# Side-chain replacements in a minibinder against a TIGR01244 family phosphatase

The target is a TIGR01244 family phosphatase from *Parahaliea mediterranea*.

Target sequence: MNIVELAPGVGASEQIDPRDMPAIAAAGYKVVLNNRPDGEVPGQPGSAEIAAAAAAHGLEYRYLPVTAMNFPGAALADVAAAFDGDGPVLAYCRSGTRSTNLWVVSRPAGERADARERARQLGYDLSMADRLLAGH

Starting binder sequence: SEEERRLRRVLRRLRRAVEEYERIERNAGRMSEEERERRLEEVYEEFSKLIGDLLDPRMLEVAKRAGLEKRFKELFSKFVAYYL

In silico complex, binder last:
């Protein structure tokens, strides 16, 4: 499991496994934000299974699934609340790309350009964020 | 048109990559983890070559004009699920 730091207290990762929770907790995260809809692929750990593992390690769990078709999948205020809560958040999807695009679009308008550039430098494709912010 | 020919080429490549992904996963119990990962890596490399076109908003507009929107969205949804 590789965690990419998007900002202080905000990490993005690929799909996690329940067995990753000790390491996630040890890294100082307090919230696990799952952006991957249940049932995308066979063998995918489900929302309930991840939630139980997070709870067993004292971590808050949030489920805000998103696809490229319904991006951002929730009101931007709710997405921002998930990233800007009371503790460090680890967000994941299949590769971290959807989660990272959500983080960018959820930033205050004056911070989005810097957030986007940070994510681009980290190697993420930002086309979903760009499409949303262009107003198409 | 040139844009429509490009779209059809992208969709054909995407369909083949999606089908290969599904074939590998369907047969995962009949190969080693190492062989499975090696074959999936080839599929991911193909996905990486297509991502620029697939996420370009002009490509969806071309799909709409060419009457290919439903097919584009179906394959795109699988691309997201398997790669993004």
């Amino acid at each position: 499991m590789n965690i990419v730091e998007l900002a202080p207290g905000v990490g993005a990762s690929e799909q996690i496994d329940p067995r990753d929770m000790p390491a996630i907790a040890a890294a100082g995260y307090k919230v696990v934000l799952n952006n991957r809809p249940d049932g995308e692929v066979p063998g995918q750990p489900g929302s309930a299974e991840i939630a139980a593992a997070a709870a067993a390690h004292g971590l808050e769990y949030r489920y805000l699934p998103v696809t490229a078709m319904n991006f951002p999948g929730a009101a931007l205020a709710d997405v921002a609340a998930a990233f800007d809560g009371d503790g460090p958040v680890l967000a994941y999807c299949r590769s971290g790309t959807r989660s990272t695009n959500l983080w960018v679009v959820s930033r205050p308008a004056g911070e989005r350009a810097d957030a986007r550039e940070r994510a681009r430098q980290l190697g993420y494709d930002l086309s979903m964020a760009d499409r949303l912010l262009a107003g198409h | 048109s040139e844009e429509e020919r490009r779209l059809r080429r992208v969709l054909r490549r995407l369909r083949r990559a999606v089908e290969e992904y599904e074939r590998i996963e369907r047969n995962a119990g009949r190969m080693s983890e190492e062989e499975r990962e090696r074959r999936l890596e080839e599929v991911y490399e193909e996905f990486s070559k297509l991502i620029g076109d697939l996420l370009d908003p002009r490509m969806l507009e071309v799909a709409k004009r060419a009457g290919l929107e439903k097919r584009f969205k179906e394959l795109f949804s699988k691309f997201v699920a398997y790669y993004l």

All structures and binding effects described here are computed, not measured.

## Mutant 1: L84F

The binder's C-terminal Leu84 rests against the target's Thr97 and hydrogen-bonds to Ser95 through its backbone. Does L84F weaken binding?

Prediction: Yes, binding weakens, and the starting design remains the incumbent.

The mutant has no reliable modelled placement, so its contacts cannot be interpreted. A rigid ring may be too bulky here.

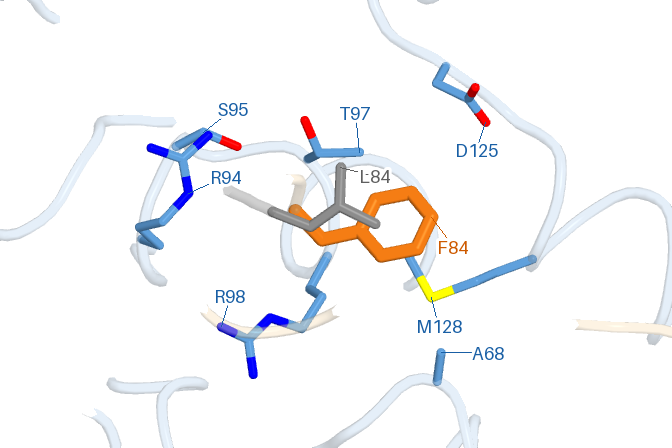
L84F (old side chain gray, new orange) with target residues in blue, including Ser95, Thr97 and Arg98. Throughout, dashed lines are the polar contacts of just the one model drawn; a bond that most other predictions lack is treated as absent in the text.

## Mutant 2: V80D

Val80, in the binder's fourth helix, lies against the target's Ala68 and Arg98. What does V80D do to complex formation?

Prediction: Complex formation is strongly favoured. This mutant becomes the incumbent.

Asp80 touches the target's Thr67 and Ala68, hydrogen-bonds to the Ala68 backbone and forms a salt bridge with Arg98. These polar partners, which a valine side chain cannot satisfy, probably outweigh the nearby negative charge of the target's Glu40.

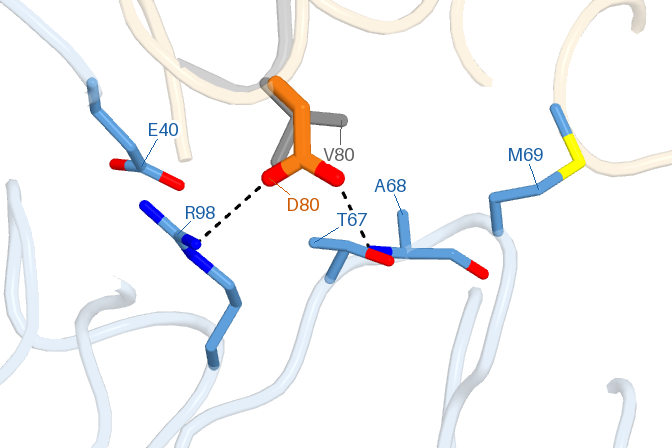
V80D with the target's Glu40, Thr67, Ala68, Met69 and Arg98.

## Mutant 3: Y44R

Tyr44, in the binder's second helix, leans on the target's Arg94 and hydrogen-bonds to it. Would Y44R outcompete the incumbent?

Prediction: Yes, plausibly it would, and it takes over, carrying V80D along.

Arg44 puts one positive charge near another, so its own contact does not explain the gain. Small shifts elsewhere may contribute: the binder's Leu55 now meets the target's Ala68, and the binder's Lys73 meets Met69.

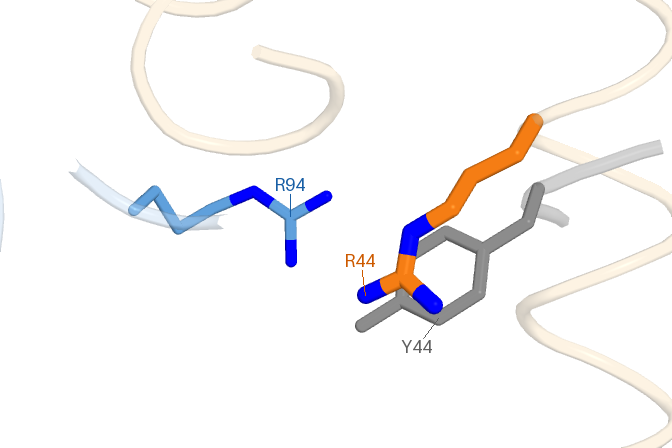
Y44R beside the target's Arg94.

## Mutant 4: L55N

Leu55, in the binder's second helix, nestles among the target's Ala68, Ser127, Met128 and Arg131, with a backbone hydrogen bond to Arg131. How does L55N affect the favourability of binding?

Prediction: It falls sharply, and the incumbent stays.

Asn55 keeps only the Ser127 contact. A polar amide is probably a poor substitute for leucine against the nonpolar side chains of Ala68 and Met128.

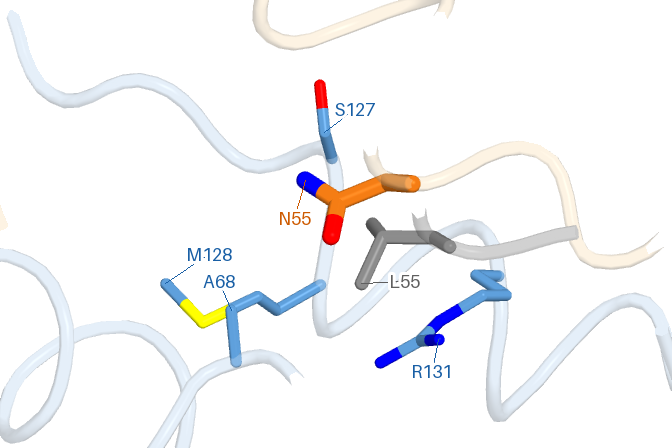
L55N with the target's Ala68, Ser127, Met128 and Arg131.

## Mutant 5: P57Y

Pro57, in the binder's third helix, only grazes the target's Arg131. Does binding drop after P57Y?

Prediction: Yes, it drops, so proline is kept.

Tyr57 reaches the target's His136, but the binder's Leu55 loses its packing with Ala68 and Arg131, and the binder's Tyr83 loses a hydrogen bond to Asp125. The peripheral contact seems to come at the expense of more central ones.

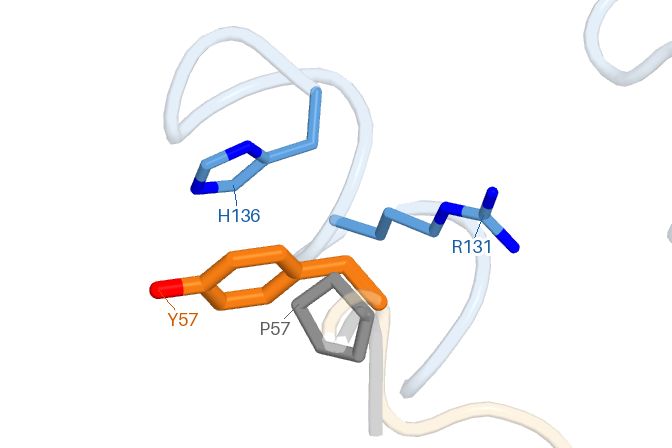
P57Y with the target's Arg131 and His136, the old binder laid onto the new pose.

## Mutant 6: Y83D

Tyr83, in the binder's fourth helix, both touches and hydrogen-bonds to the target's Asp125, while its backbone bonds to Arg94. What outcome would you expect for complex formation with Y83D?

Prediction: It is strongly disfavoured. The incumbent holds.

No dependable arrangement of the complex emerges. Plausibly, aspartate removes the ring and its hydrogen-bond donor while bringing a negative charge toward Asp125.

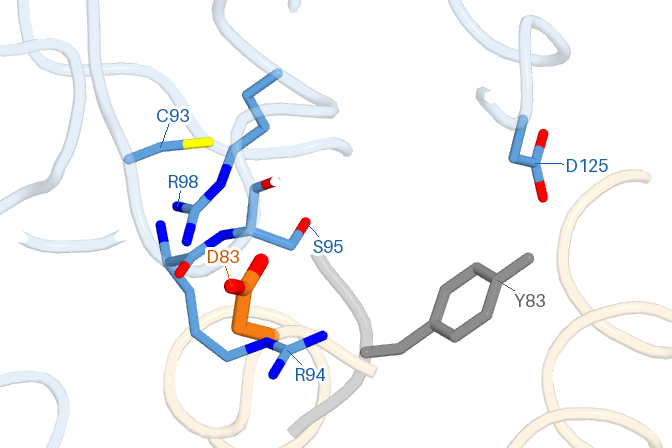
Y83D laid onto the earlier design's pose, with target residues including Arg94 and Asp125.

## Mutant 7: F76K

Phe76, in the binder's fourth helix, covers the target's Ala68 and Met69. Would F76K beat the incumbent to the target?

Prediction: No, it would plausibly lose, and it is set aside.

Lys76 touches the same two residues, but the binder's Phe72 loses contact with Met69. A charged side chain probably suits this nonpolar patch less well.

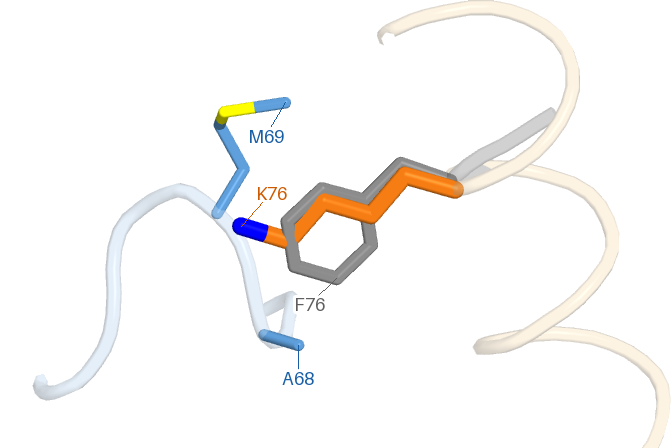
F76K with the target's Ala68 and Met69.

## Mutant 8: L55T

The binder's Leu55 spans the target's Ala68, Ser127, Met128 and Arg131. What happens to the favourability of binding with L55T?

Prediction: It goes down steeply, and leucine stays.

Thr55 merely brushes Ser127 and Arg131. Shorter and more polar than leucine, it seems unable to reach Ala68 and Met128, the same partners asparagine misses.

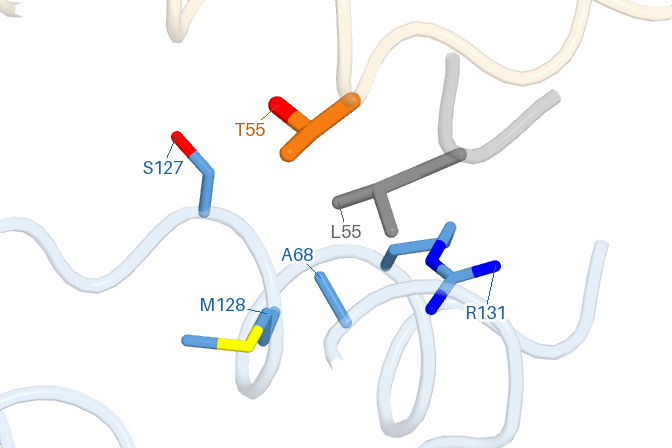
L55T with the target's Ala68, Ser127, Met128 and Arg131.

## Mutant 9: I51Y

Ile51, in the binder's second helix, sits against the target's Ser127. Does I51Y reduce binding?

Prediction: Yes, by a wide margin. The incumbent is unchanged.

Tyr51 touches Asp125 as well as Ser127, but the binder's Tyr83 loses both its packing and its hydrogen bond with Asp125. The new ring may crowd out a better-placed neighbour.

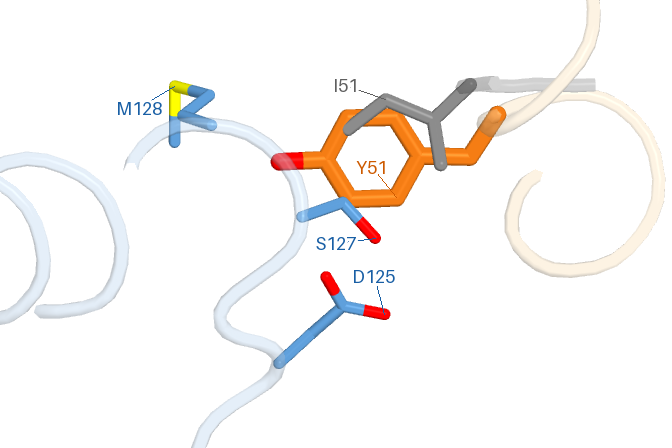
I51Y with the target's Asp125, Ser127 and Met128.

## Mutant 10: A81R

Ala81, in the binder's fourth helix, contacts the target's Glu40. How does complex formation respond to A81R?

Prediction: It is heavily disfavoured, so alanine remains.

Arg81 touches Glu40 and hydrogen-bonds to its backbone, but forms no salt bridge with it. The binder's Leu84 meanwhile loses its bond to the backbone of the target's Ser95. The long side chain may unsettle the binder's C-terminal end.

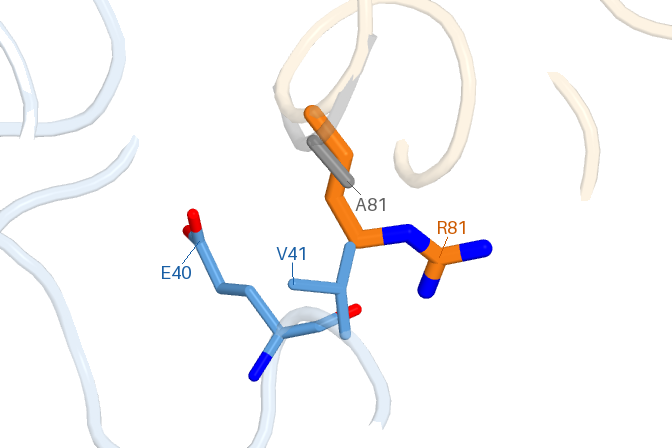
A81R with the target's Glu40 and Val41.

## Mutant 11: Y82E

Tyr82, in the binder's fourth helix, makes only glancing contact with the target's Arg94. Would Y82E outcompete the incumbent?

Prediction: No, it would plausibly lose by a long way, and it is dropped.

The backbones of the binder's Glu82 and Ala81 hydrogen-bond to Arg94, but no salt bridge appears. The contacts do not explain the loss; the ring may help support the binder's own fold.

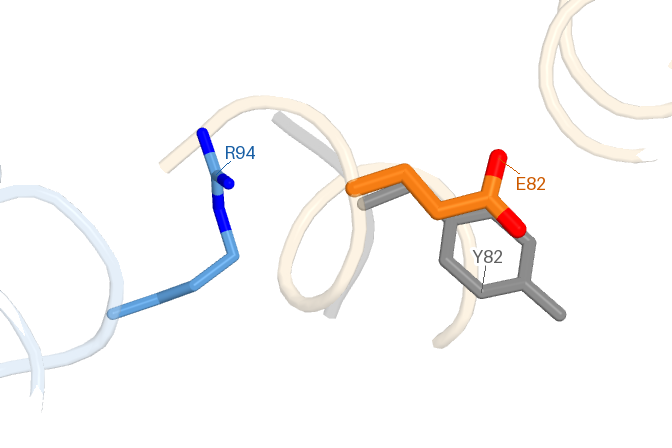
Y82E beside the target's Arg94.

## Mutant 12: L84D

The binder's Leu84 now lies among the target's Ala68, Thr97, Arg98 and Met128, its backbone bonded to Ser95. How does L84D change the favourability of binding?

Prediction: It declines greatly. The incumbent stands.

Asp84 hydrogen-bonds to the target's Arg94, Ser95 and Arg98 and forms a salt bridge with Arg98, but gives up Ala68 and Met128. Those polar bonds probably cannot repay the lost nonpolar packing and the cost of stripping water from a charge.

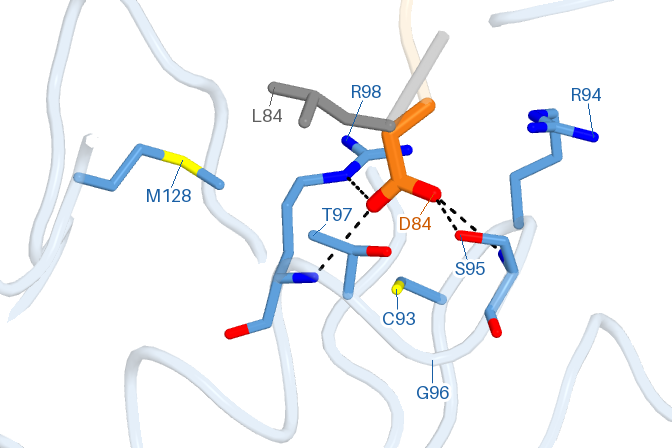
L84D with the target's loop and helix residues Cys93 to Arg98, and Met128.

## Mutant 13: D80S

In the incumbent, the binder's Asp80 touches the target's Thr67 and hydrogen-bonds to the Ala68 backbone. Is binding weaker after D80S?

Prediction: Yes, much weaker, so aspartate is retained.

Ser80 preserves the hydrogen bond but loses Thr67. That bond alone appears insufficient. Aspartate's reach and its charge near the target's Arg98 may both matter, although the salt bridge is not present in every model.

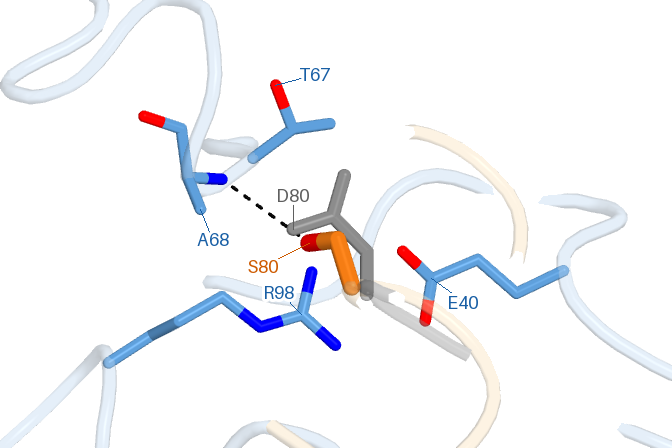
D80S with the target's Glu40, Thr67, Ala68 and Arg98.

## Mutant 14: F76L

The binder's Phe76 rests on the target's Ala68 and Met69. What effect does F76L have on complex formation?

Prediction: Complex formation is favoured. The new incumbent is Y44R/F76L/V80D.

Leu76 touches only Met69, and the binder's Leu84 loses some contacts, so the contacts do not account for the gain. A smaller side chain that is still nonpolar may fit more comfortably.

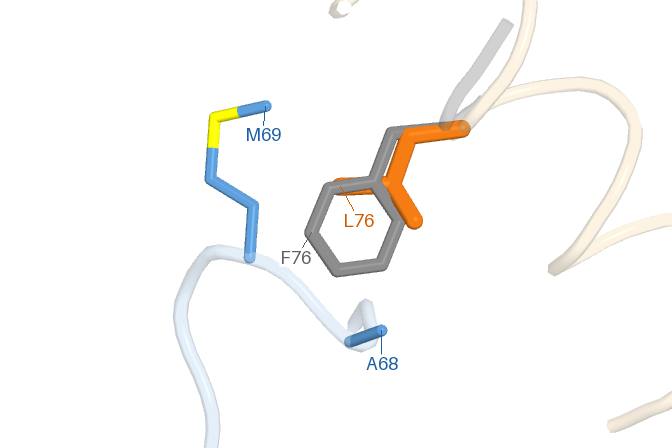
F76L with the target's Ala68 and Met69.

## Mutant 15: R44H

The binder's Arg44 sits near the target's Arg94, which carries the same charge. Would R44H win out over the incumbent?

Prediction: Plausibly not; they look evenly matched, and arginine stays.

His44 hardly contacts Arg94. Removing the apparent repulsion brings no clear benefit, which suggests that this position need not engage Arg94 closely.

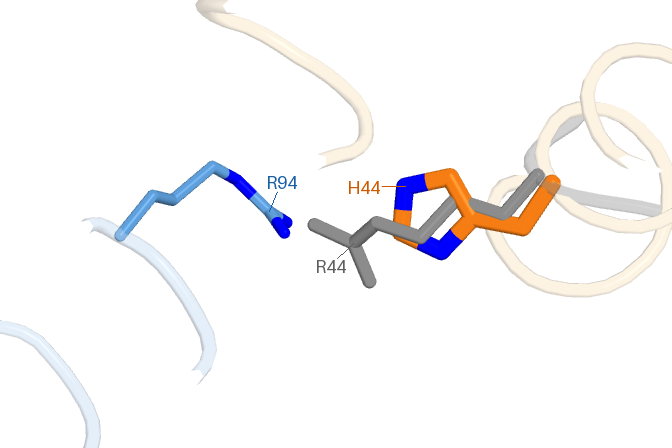
R44H beside the target's Arg94.

## Mutant 16: L76W

The binder's Leu76 contacts the target's Met69. How is the favourability of binding affected by L76W?

Prediction: It goes down, and the incumbent keeps its place.

Trp76 touches both Ala68 and Met69, as phenylalanine does. Both rings trail leucine, which suggests that aromatic bulk fits poorly here despite the wider contact.

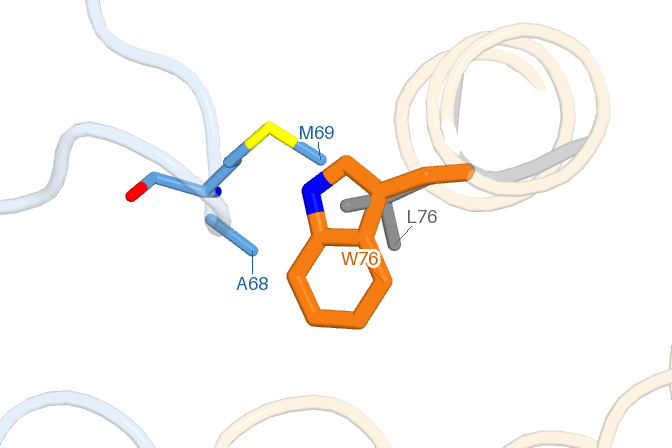
L76W with the target's Ala68 and Met69.

## Mutant 17: L76I

Again the binder's Leu76 starts out against the target's Met69. Does binding fall with L76I?

Prediction: No, it stays about level, so leucine is kept.

Ile76 touches Ala68 and Met69, and the binder's Leu60 also reaches Met69. A medium-sized aliphatic side chain seems to suffice, wherever it branches.

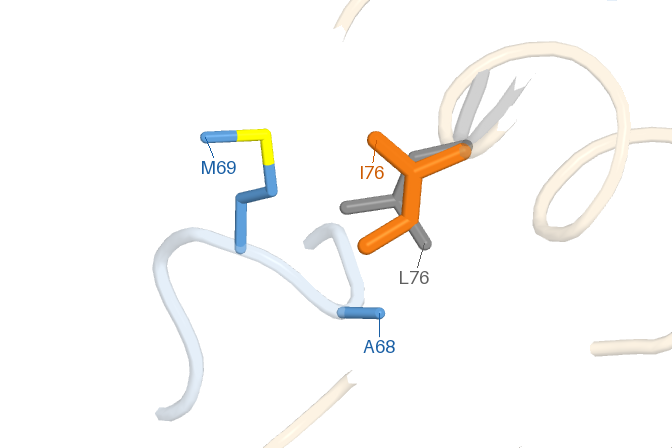
L76I with the target's Ala68 and Met69.

## Mutant 18: L55Y

The binder's Leu55 now packs against the target's Ala68, Ser127 and Met128. What does L55Y mean for complex formation?

Prediction: It is strongly disfavoured, and the incumbent remains.

Tyr55 keeps all three partners and adds packing and a backbone hydrogen bond with the target's Arg131, so lost contacts do not explain the result. Alongside asparagine and threonine, it suggests that both leucine's size and its nonpolar character matter.

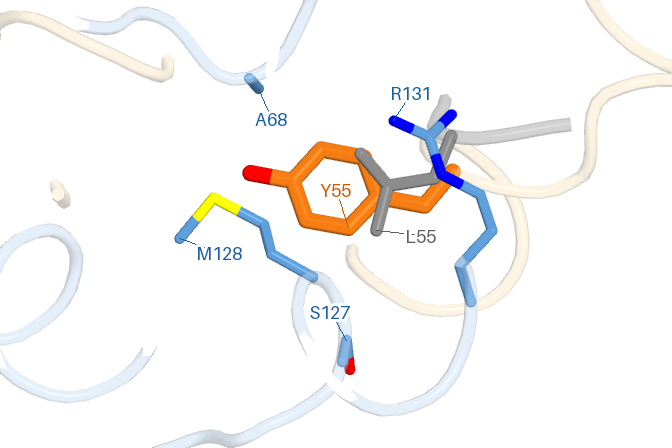
L55Y with the target's Ala68, Ser127, Met128 and Arg131.

## The resulting design

The best design overall is Y44R/F76L/V80D. It is predicted to bind far better than the starting design, and its interface is modelled with confidence.

Final binder sequence: SEEERRLRRVLRRLRRAVEEYERIERNAGRMSEEERERRLEEVREEFSKLIGDLLDPRMLEVAKRAGLEKRFKELLSKFDAYYL

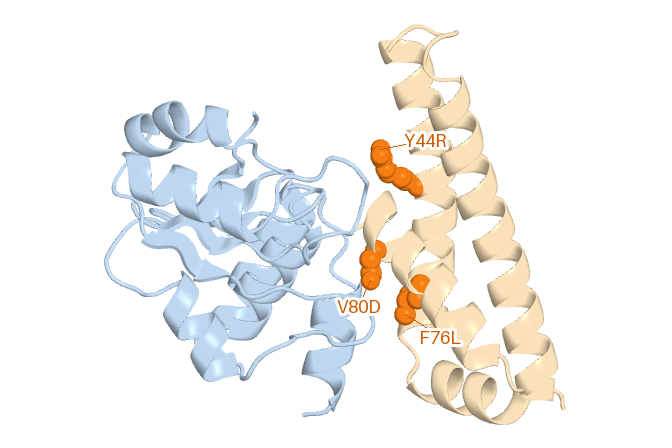
The final complex, with the target pale blue, the binder pale orange and side chains that differ from the start as orange spheres.

## What this target wants from a binder

The predictions favour an interface carried by the binder's second and fourth helices and its C-terminus. Leucines at binder positions 55 and 84 share the target's Ala68 and Met128, and every replacement tried at either position, polar or aromatic, fares worse. Binder position 76 prefers leucine or isoleucine against the target's Met69 to a ring or a lysine.

The favoured polar anchors on the binder are Asp80, bonded to the target's Ala68 backbone near Arg98, and Tyr83, paired with the target's Asp125. The binder's backbone adds hydrogen bonds to the target's Arg94, Ser95 and Arg131. At binder position 44, arginine improves on tyrosine, and histidine does about as well as arginine.

The predictions argue against tyrosine at binder positions 51 and 57, arginine at 81, and acidic residues at 82, 83 and 84, even with target arginines close by. They favour side chains that fit their site and leave their neighbours' contacts intact over those that simply touch more of the target.